Q: The target is a NadR/Ttd14 AAA domain-containing protein from Schleiferiaceae, possibly just one domain of it.

Target sequence: MKIAVVGPESTGKSVLCKKLALYYNGLWVPEFARYFLLTQSNSYTYADLEKIAVGQLFWERLYESCNKNTWLFYDTTLLTIKIWSEWKYGKTAKLIENNYCSPKYDLILLSDIDLPWTYDPQRENPHDRKELFDFHIETLKNCNYSFEIVSGFGQERLVNALKILENLKSPNIY

Starting minibinder: MSEEDEVLAPLPKMMEAAAKEEKLDPKERKLIKKYFKKLVKLLDKYTKDPELYEKGLKKIEKIAKS

Structure prediction before any mutation:
């Protein structure tokens, strides 16, 4: 099972991915952009996005090649990079445009914006989170992705995600 | 042997170490930062050379099987 978790910043994606990986005895595939920023002053340019995209694809290939029968929980995808490129710069490089709708994921979990906005008060406001959330939905639909929204606080968010994923494994129609 | 092999071969170990994040001490963080600087230079080459990129992907697949 390949499950991607996407959504605006400060929606708890990494925490959710790590907890789901633990529950299913699977693997958390980290966001490459986080490590790219270690080499920079915590910012990147439009030109850096292609490097980040290639890094993410290599990262994913590594995990996918050694873990054929394991659950993978992707802490972002190229879809996230596409959304950020369009949001910040109004354009997207060809490599990202050609790869952001990958059909490899069994389900996309979209993290809801129902968590308190207290992270990065200098960069964003609550209105930006809603617009970014709506842009995620639009982009997911454009790729014809199957996706489910995950809401709730603390442990409730994990419980709700588990319900979605257990229904995916064992539909009620048999 | 090759410069690309020297960068790609440690990737699984460096990913595992970097996943510690806040638990990393300053020496570990510096080592990981140094490694990712080399990786980013290689990735920049991959964005400019499709044949090199495809060879790099095959190397990652081989490393994963090992």
């Amino acid at each position: 099972m390949k499950i991607a978790v996407v959504g605006p910043e400060s929606t708890g994606k990494s925490v959710l991915c790590k907890k789901l990986a633990l529950y299913y005895n699977g693997l958390w595939v980290p966001e490459f952009a986080r490590y790219f920023l270690l080499t920079q002053s915590n910012s990147y340019t439009y030109a850096d996005l292609e490097k980040i995209a290639v890094g993410q694809l290599f990262w994913e290939r590594l995990y996918e090649s050694c873990n054929k029968n394991t659950w993978l929980f992707y802490d972002t995808t190229l879809l996230t990079i596409k959304i950020w490129s369009e949001w910040k710069y109004g354009k997207t490089a060809k490599l990202i445009e050609n790869n952001y709708c990958s059909p490899k994921y069994d389900l996309i979990l979209l993290s809801d914006i129902d968590l308190p906005w207290t992270y990065d008060p200098q960069r964003e406001n609550p209105h930006d989170r809603k617009e970014l959330f709506d842009f995620h939905i639009e982009t997911l639909k454009n790729c014809n992705y199957s996706f489910e929204i995950v809401s709730g606080f603390g442990q409730e968010r994990l419980v709700n995600a588990l319900k979605i994923l257990e229904n995916l494994k064992s539909p009620n129609i048999y | 042997m090759s410069e690309e092999d020297e960068v790609l071969a440690p990737l699984p170990k460096m990913m595992e170490a970097a996943a510690k994040e806040e638990k990393l001490d300053p020496k570990e963080r510096k080592l990981i930062k140094k490694y990712f600087k080399k990786l980013v230079k290689l990735l920049d080459k991959y964005t400019k050379d499709p044949e090199l990129y495809e060879k790099g992907l095959k190397k990652i697949e081989k490393i994963a099987k090992s």

A: All structures here are computed, and every binding outcome is judged from their interfaces rather than measured.

Q: Take P12V/E21K. Binder P12 rests on the target's L62, and loop residue E21 forms a salt bridge with the target's R34. Is this variant predicted to bind worse than the starting design?

A: Yes, far worse, with no reliable pose. Lysine facing arginine would turn attraction into repulsion, though losing the proline may also matter. The start remains the incumbent.

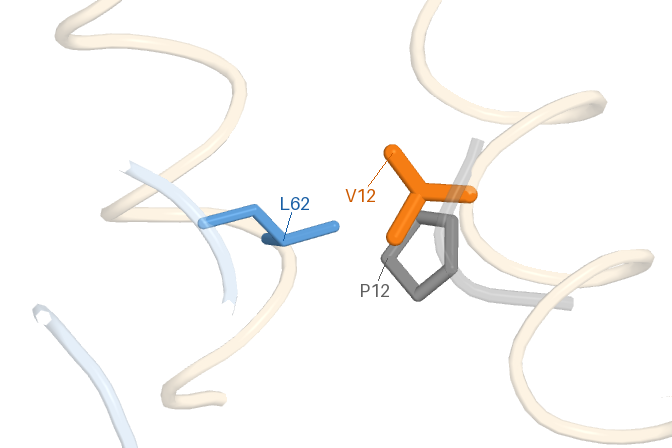
P12V beside target L62, with the variant laid onto the starting pose, the old side chain gray, the new one orange and target residues blue. The close-ups each come from a single predicted structure, whose polar contacts are dashed; only those that persist from model to model count as bonds in the text.

Q: In M15L/I60M, M15 of binder helix 1 touches the target's W59, L62 and Y63, while I60 of helix 3 meets its F58, R61 and L62. Tighter or looser predicted binding?

A: Looser. Of those target partners, L15 keeps only W59 and M60 loses R61. Binder L11 also leaves target L62. Thinner coverage of this greasy patch may be responsible, but neither edit can be singled out.

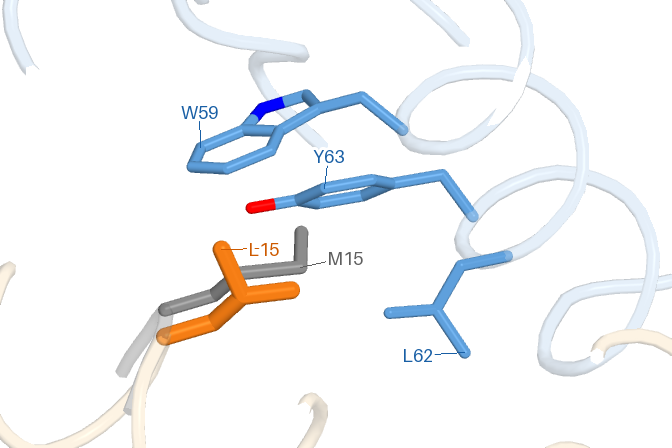
M15L with target W59, L62 and Y63.

Q: E21R/F36Y changes the binder's partner for target R34, plus a helix 2 ring lying against the target's Y35 and W59. What does it do to modelled binding?

A: It weakens it greatly, leaving no dependable pose. Again a positive charge would face target R34, and tyrosine's hydroxyl may lack a partner among the aromatic rings.

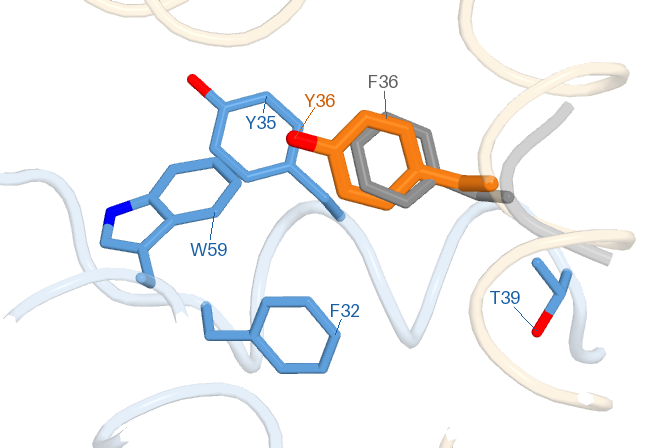
F36Y with target F32, Y35, T39 and W59.

Q: With L39E/E61Q, the binder gives up a leucine touching target F32 and a glutamate that lies along target R61 in a salt bridge. Weaker or stronger in the prediction?

A: Much weaker, and the binder's placement is uncertain. Burying a carboxylate against an aromatic ring is probably costly, and neutral glutamine cannot preserve the salt bridge.

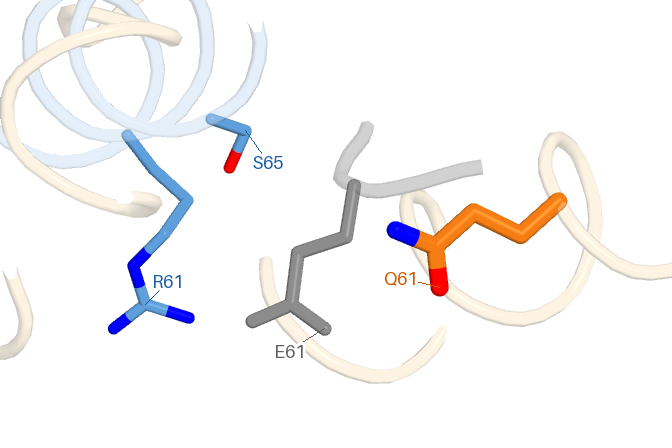
E61Q near target R61 and S65, with the variant laid onto the incumbent's pose.

Q: Binder V40 contacts the target's F36, and binder A64 nestles against its L62, S65 and C66. Is V40R/A64V expected to strengthen the hold?

A: No, it weakens. Both new residues keep those neighbors, R40 adds a hydrogen bond to target Q40, and binder L43 reaches target K51. But binder F36 loses target W59, and binder K37 loses target T39. The added bulk may shift helix 2.

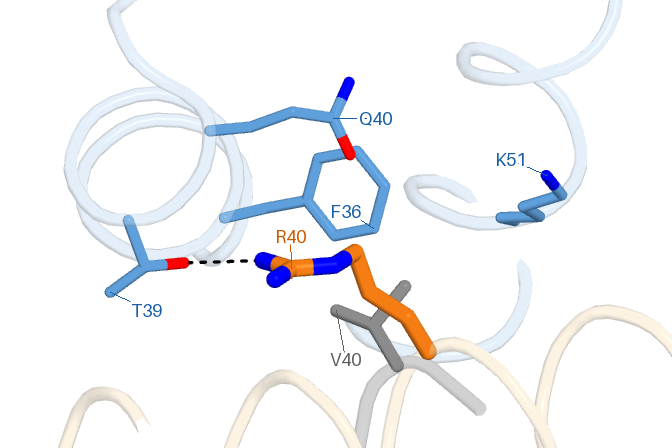
V40R with target F36, T39, Q40 and K51.

Q: M15F/I60M replaces the binder methionine on target W59, L62 and Y63 and the isoleucine on target F58, R61 and L62. Is the predicted binding worse than the incumbent's?

A: Yes, it is worse. F15 retains only target W59, and M60 again misses target R61. Both variants with I60M lose ground, which casts suspicion on it, although each also changes position 15.

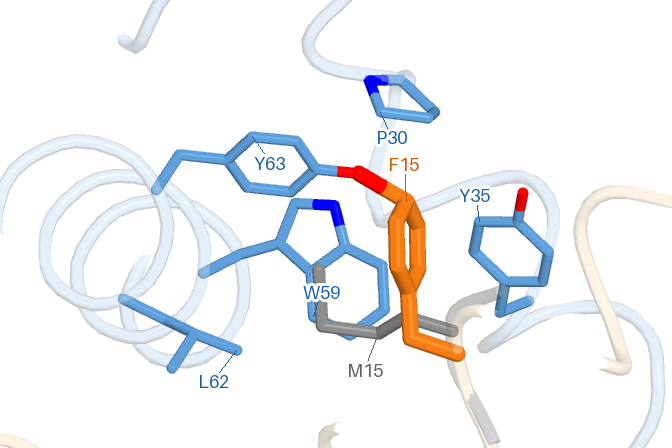
M15F with target P30, Y35, W59, L62 and Y63.

Q: In L11A/A64K, both original binder residues touch target L62, and A64 also meets target S65 and C66. Tighter or looser in the model?

A: Far looser, with no trustworthy arrangement. Alanine would withdraw hydrophobic cover from one side of target L62, while a long, charged lysine may crowd the other.

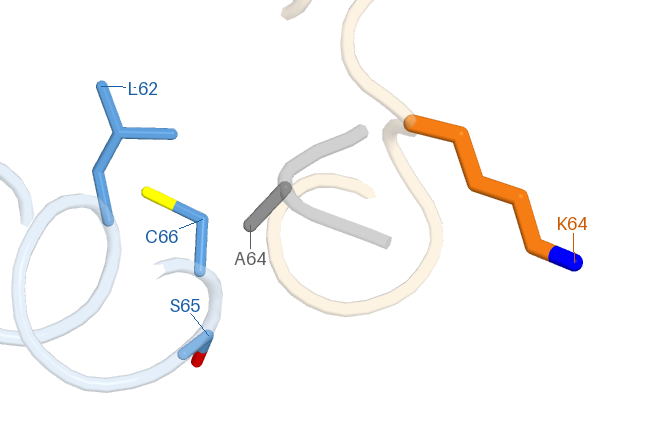
A64K near target L62, S65 and C66, with the variant laid onto the incumbent's pose.

Q: In binder helix 2, L43 sits against the target's F32, V54 and G55, and D44 against its K51. What does L43D/D44A do to predicted binding?

A: It weakens it severely, and no convincing pose emerges. Aspartate at 43 would bury a charge in a nonpolar hollow, while alanine at 44 removes an acid beside the target's lysine.

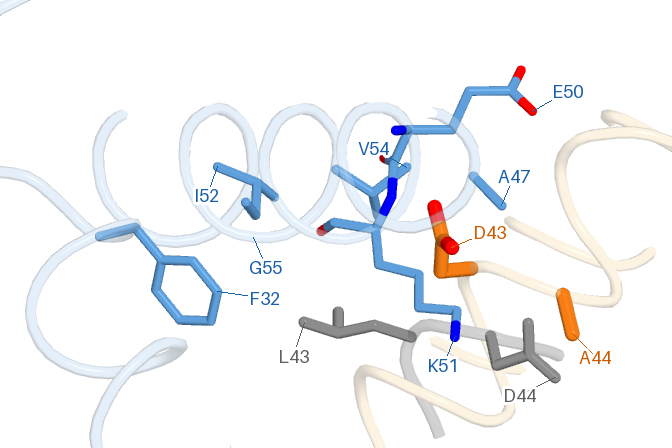
L43D/D44A near target F32, E50, K51, V54 and G55, with the variant laid onto the incumbent's pose.

Q: Binder I32 only grazes target L38, whereas Y53 of helix 3 leans on target V54 and F58. Weaker or stronger, as modelled, with I32K/Y53W?

A: Much weaker, with the pose in doubt. Tryptophan may be too bulky there, or lysine may disturb the binder's own packing. No dependable contacts settle it.

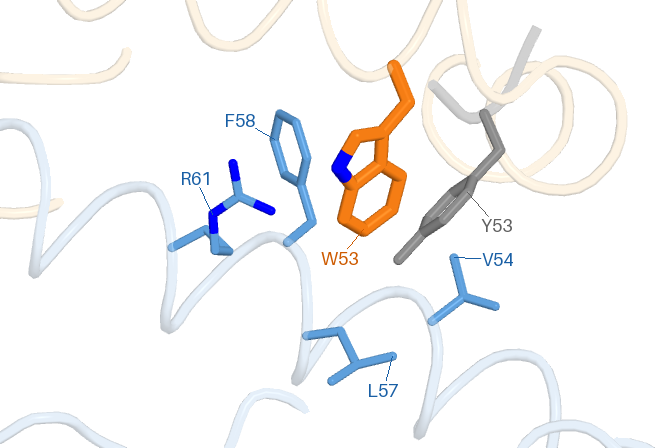
Y53W with target V54, L57, F58 and R61.

Q: L43F/G56I changes the binder leucine on target F32, V54 and G55, and a glycine just brushing target F58. Does it strengthen the predicted hold?

A: No, binding gets weaker. F43 keeps its neighbors, and both new side chains reach target F58. Binder E21 also pairs with target K18, and V40 meets target F32. However, binder P12, L39 and Y46 lose target L62, F32 and F58, respectively, suggesting that the extra bulk displaces existing packing.

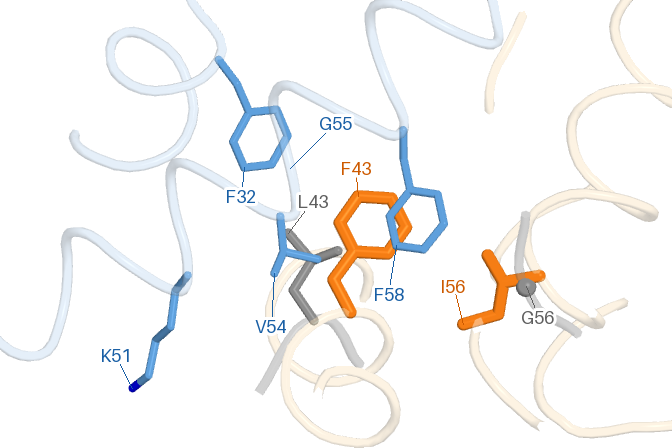
L43F/G56I with target F32, K51, V54, G55 and F58.

Q: M15S/L57V shortens two binder side chains, one touching target W59, L62 and Y63, the other target F58 and R61. Is this predicted to be a worse binder than the incumbent?

A: Yes. V57 keeps both partners, but S15 holds only target W59. Binder L11 comes off target L62, and E61 lies less closely along target R61. A small, polar serine probably covers the aromatic patch poorly.

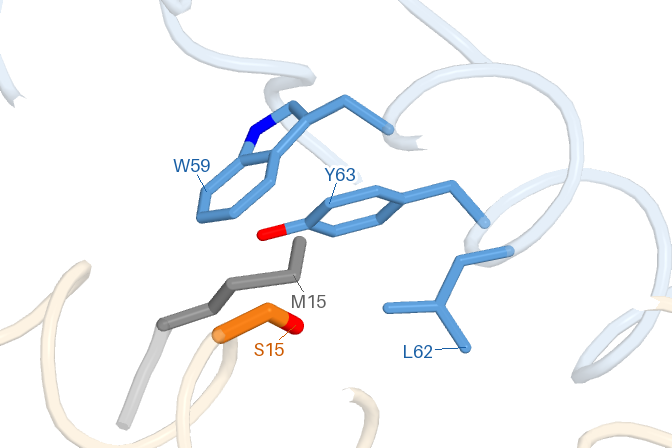
M15S with target W59, L62 and Y63.

Q: L43F/E61N replaces the binder leucine on target F32, V54 and G55, and the glutamate paired with target R61. Is modelled binding tighter or looser?

A: Neither, really, so the incumbent stays. F43 adds target F58, while N61 trades the salt bridge for a hydrogen bond to target S65. Unless the effects cancel, that bridge seems dispensable, pointing toward L39E and G56I in the earlier losses.

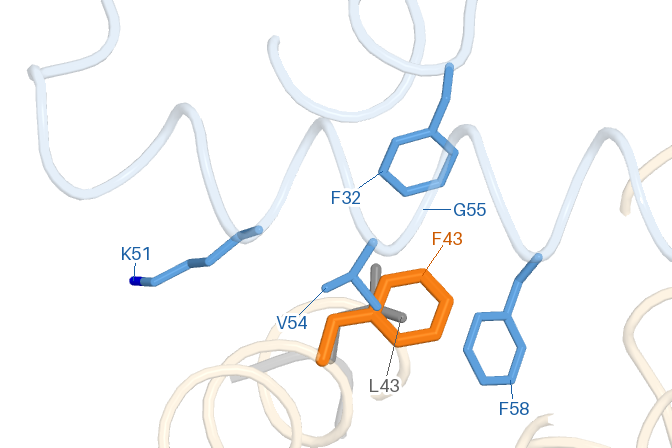
L43F with target F32, K51, V54, G55 and F58.

Q: Binder T47 touches target E50, and G56 skims target F58. What is T47S/G56I expected to do to binding?

A: It weakens it. S47 moves to target V54, and I56 scarcely reaches target F58. Binder L11 and L39 gain that ring and V40 gains target F32, but binder P12, L39 and L43 lose target L62, F32 and V54, respectively. The echoes of L43F/G56I suggest that isoleucine at 56 unsettles the helices.

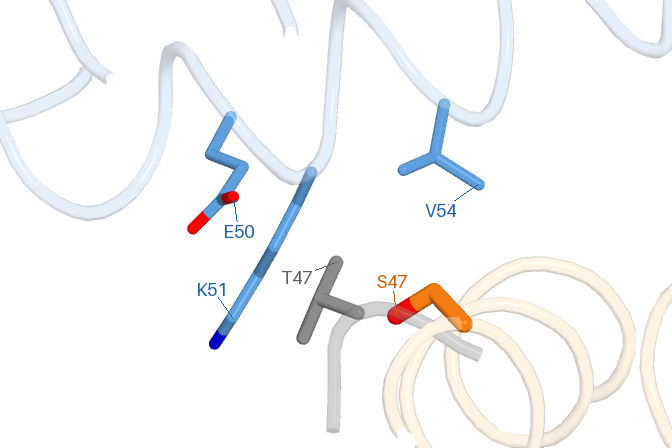
T47S with target E50, K51 and V54.

Q: In L43I/I60V, binder L43 starts on target F32, V54 and G55, and I60 on target F58, R61 and L62. Weaker or stronger in the prediction?

A: Stronger, and this becomes the incumbent. I43 keeps its partners and adds target F58, while V60 releases target L62. Binder M15 swaps target L62 for P30, E21 pairs with target K18, E61 reaches target S65, and Y46 leaves target V54. These compact, branched residues may seat the helices better, though the credit cannot be divided.

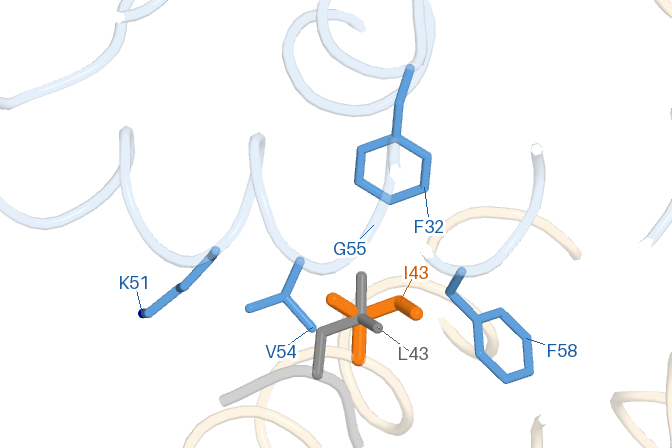
L43I with target F32, K51, V54, G55 and F58.

Q: On that design, binder F36 lies against target Y35 and W59, and V60 against target F58 and R61. Does F36Y/V60D strengthen the modelled hold?

A: No, it becomes far weaker, without a credible pose. Aspartate could pair with the target's arginine, but would also press a charge against target F58. F36Y has now accompanied both a change at 21 and one at 60 in steep losses, so its hydroxyl is suspect too.

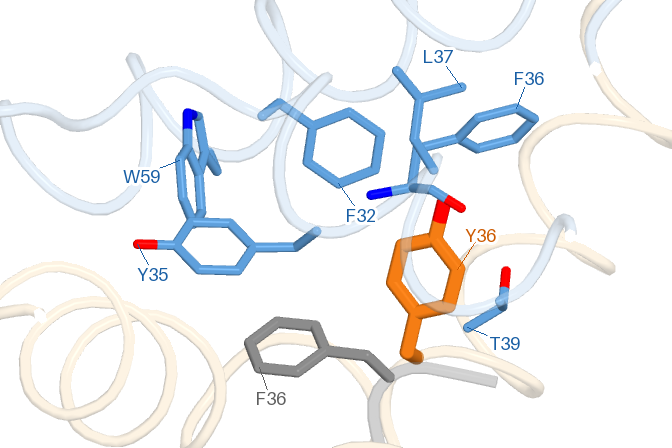
F36Y with target F32, Y35, F36, L37, T39 and W59.

Q: Near the binder's C-terminus, A64 now touches target L62 and S65, and K65 lightly brushes target S65. Is A64M/K65H predicted to bind worse than the incumbent?

A: Yes, far worse. M64 contacts target L62 and C66, and H65 stays marginal. Binder Y53 gains a hydrogen bond to target F58's backbone and V60 meets target L62, but binder P12, M15 and I43 lose target L62, P30 and F32, respectively. As with valine and lysine, bulk at 64 may push the binder out of place.

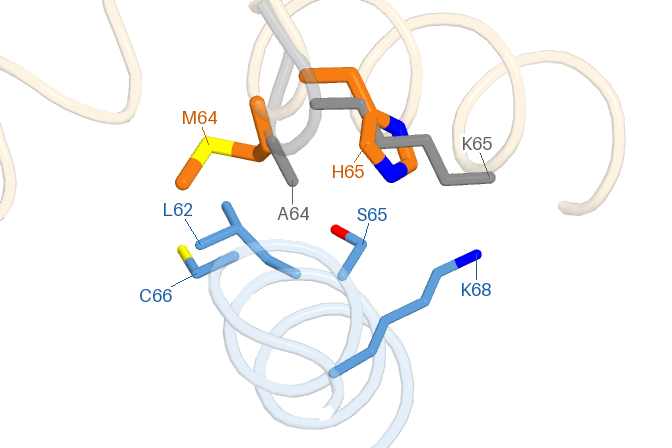
A64M/K65H with target L62, S65, C66 and K68.

Q: In the incumbent, M15 touches target P30, W59 and Y63, and A64 touches target L62 and S65. Tighter or looser predicted binding after M15L/A64G?

A: Tighter, so both edits are kept. L15 holds target W59 and Y63, while G64 only skims target L62, S65 and C66. Binder I63 now meets target L62, and E61 leaves target S65. Glycine may let the helix end settle closer. M15L lost ground earlier alongside I60M, so its value may depend on its neighbors.

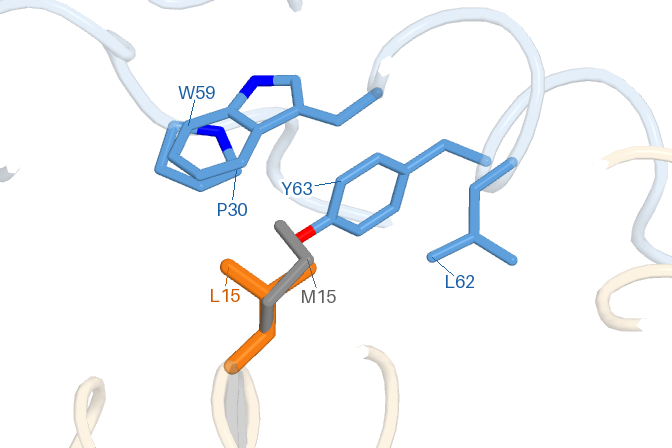
M15L with target P30, W59, L62 and Y63.

Q: Which design is best overall?

A: The one carrying M15L/L43I/I60V/A64G. It is predicted to bind far better than the start, with a confidently modelled interface.

Final sequence: MSEEDEVLAPLPKMLEAAAKEEKLDPKERKLIKKYFKKLVKLIDKYTKDPELYEKGLKKVEKIGKS

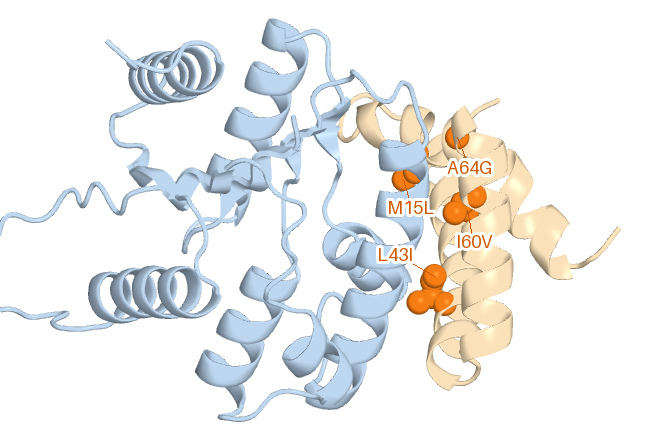
The final complex, with the target pale blue, the binder pale orange and side chains that differ from the start as orange spheres.

Q: What does this target want from a binder?

A: The predictions favor close-fitting hydrophobic cover. Binder I43 fills the site formed by target F32, V54, G55 and F58, and binder L8, Y46, Y53, L57 and V60 also gather around target F58. Binder L11, P12 and I63 cover target L62. Leucine at 15 and phenylalanine at 36 flank target W59, while binder V40 meets target F36.

At the rim, the models pair binder acids E21, D44 and E61 with target K18, K51 and R61, although asparagine appears tolerable at 61. They favor small residues at 56 and 64, with glycine at both in the best design.

The predictions argue against charges at binder positions 39, 43 and 60, a positive residue at 21, tyrosine at 36, methionine at 60, and bulk at 56 or 64. Because every edit came with a partner, these are inferred preferences rather than isolated effects.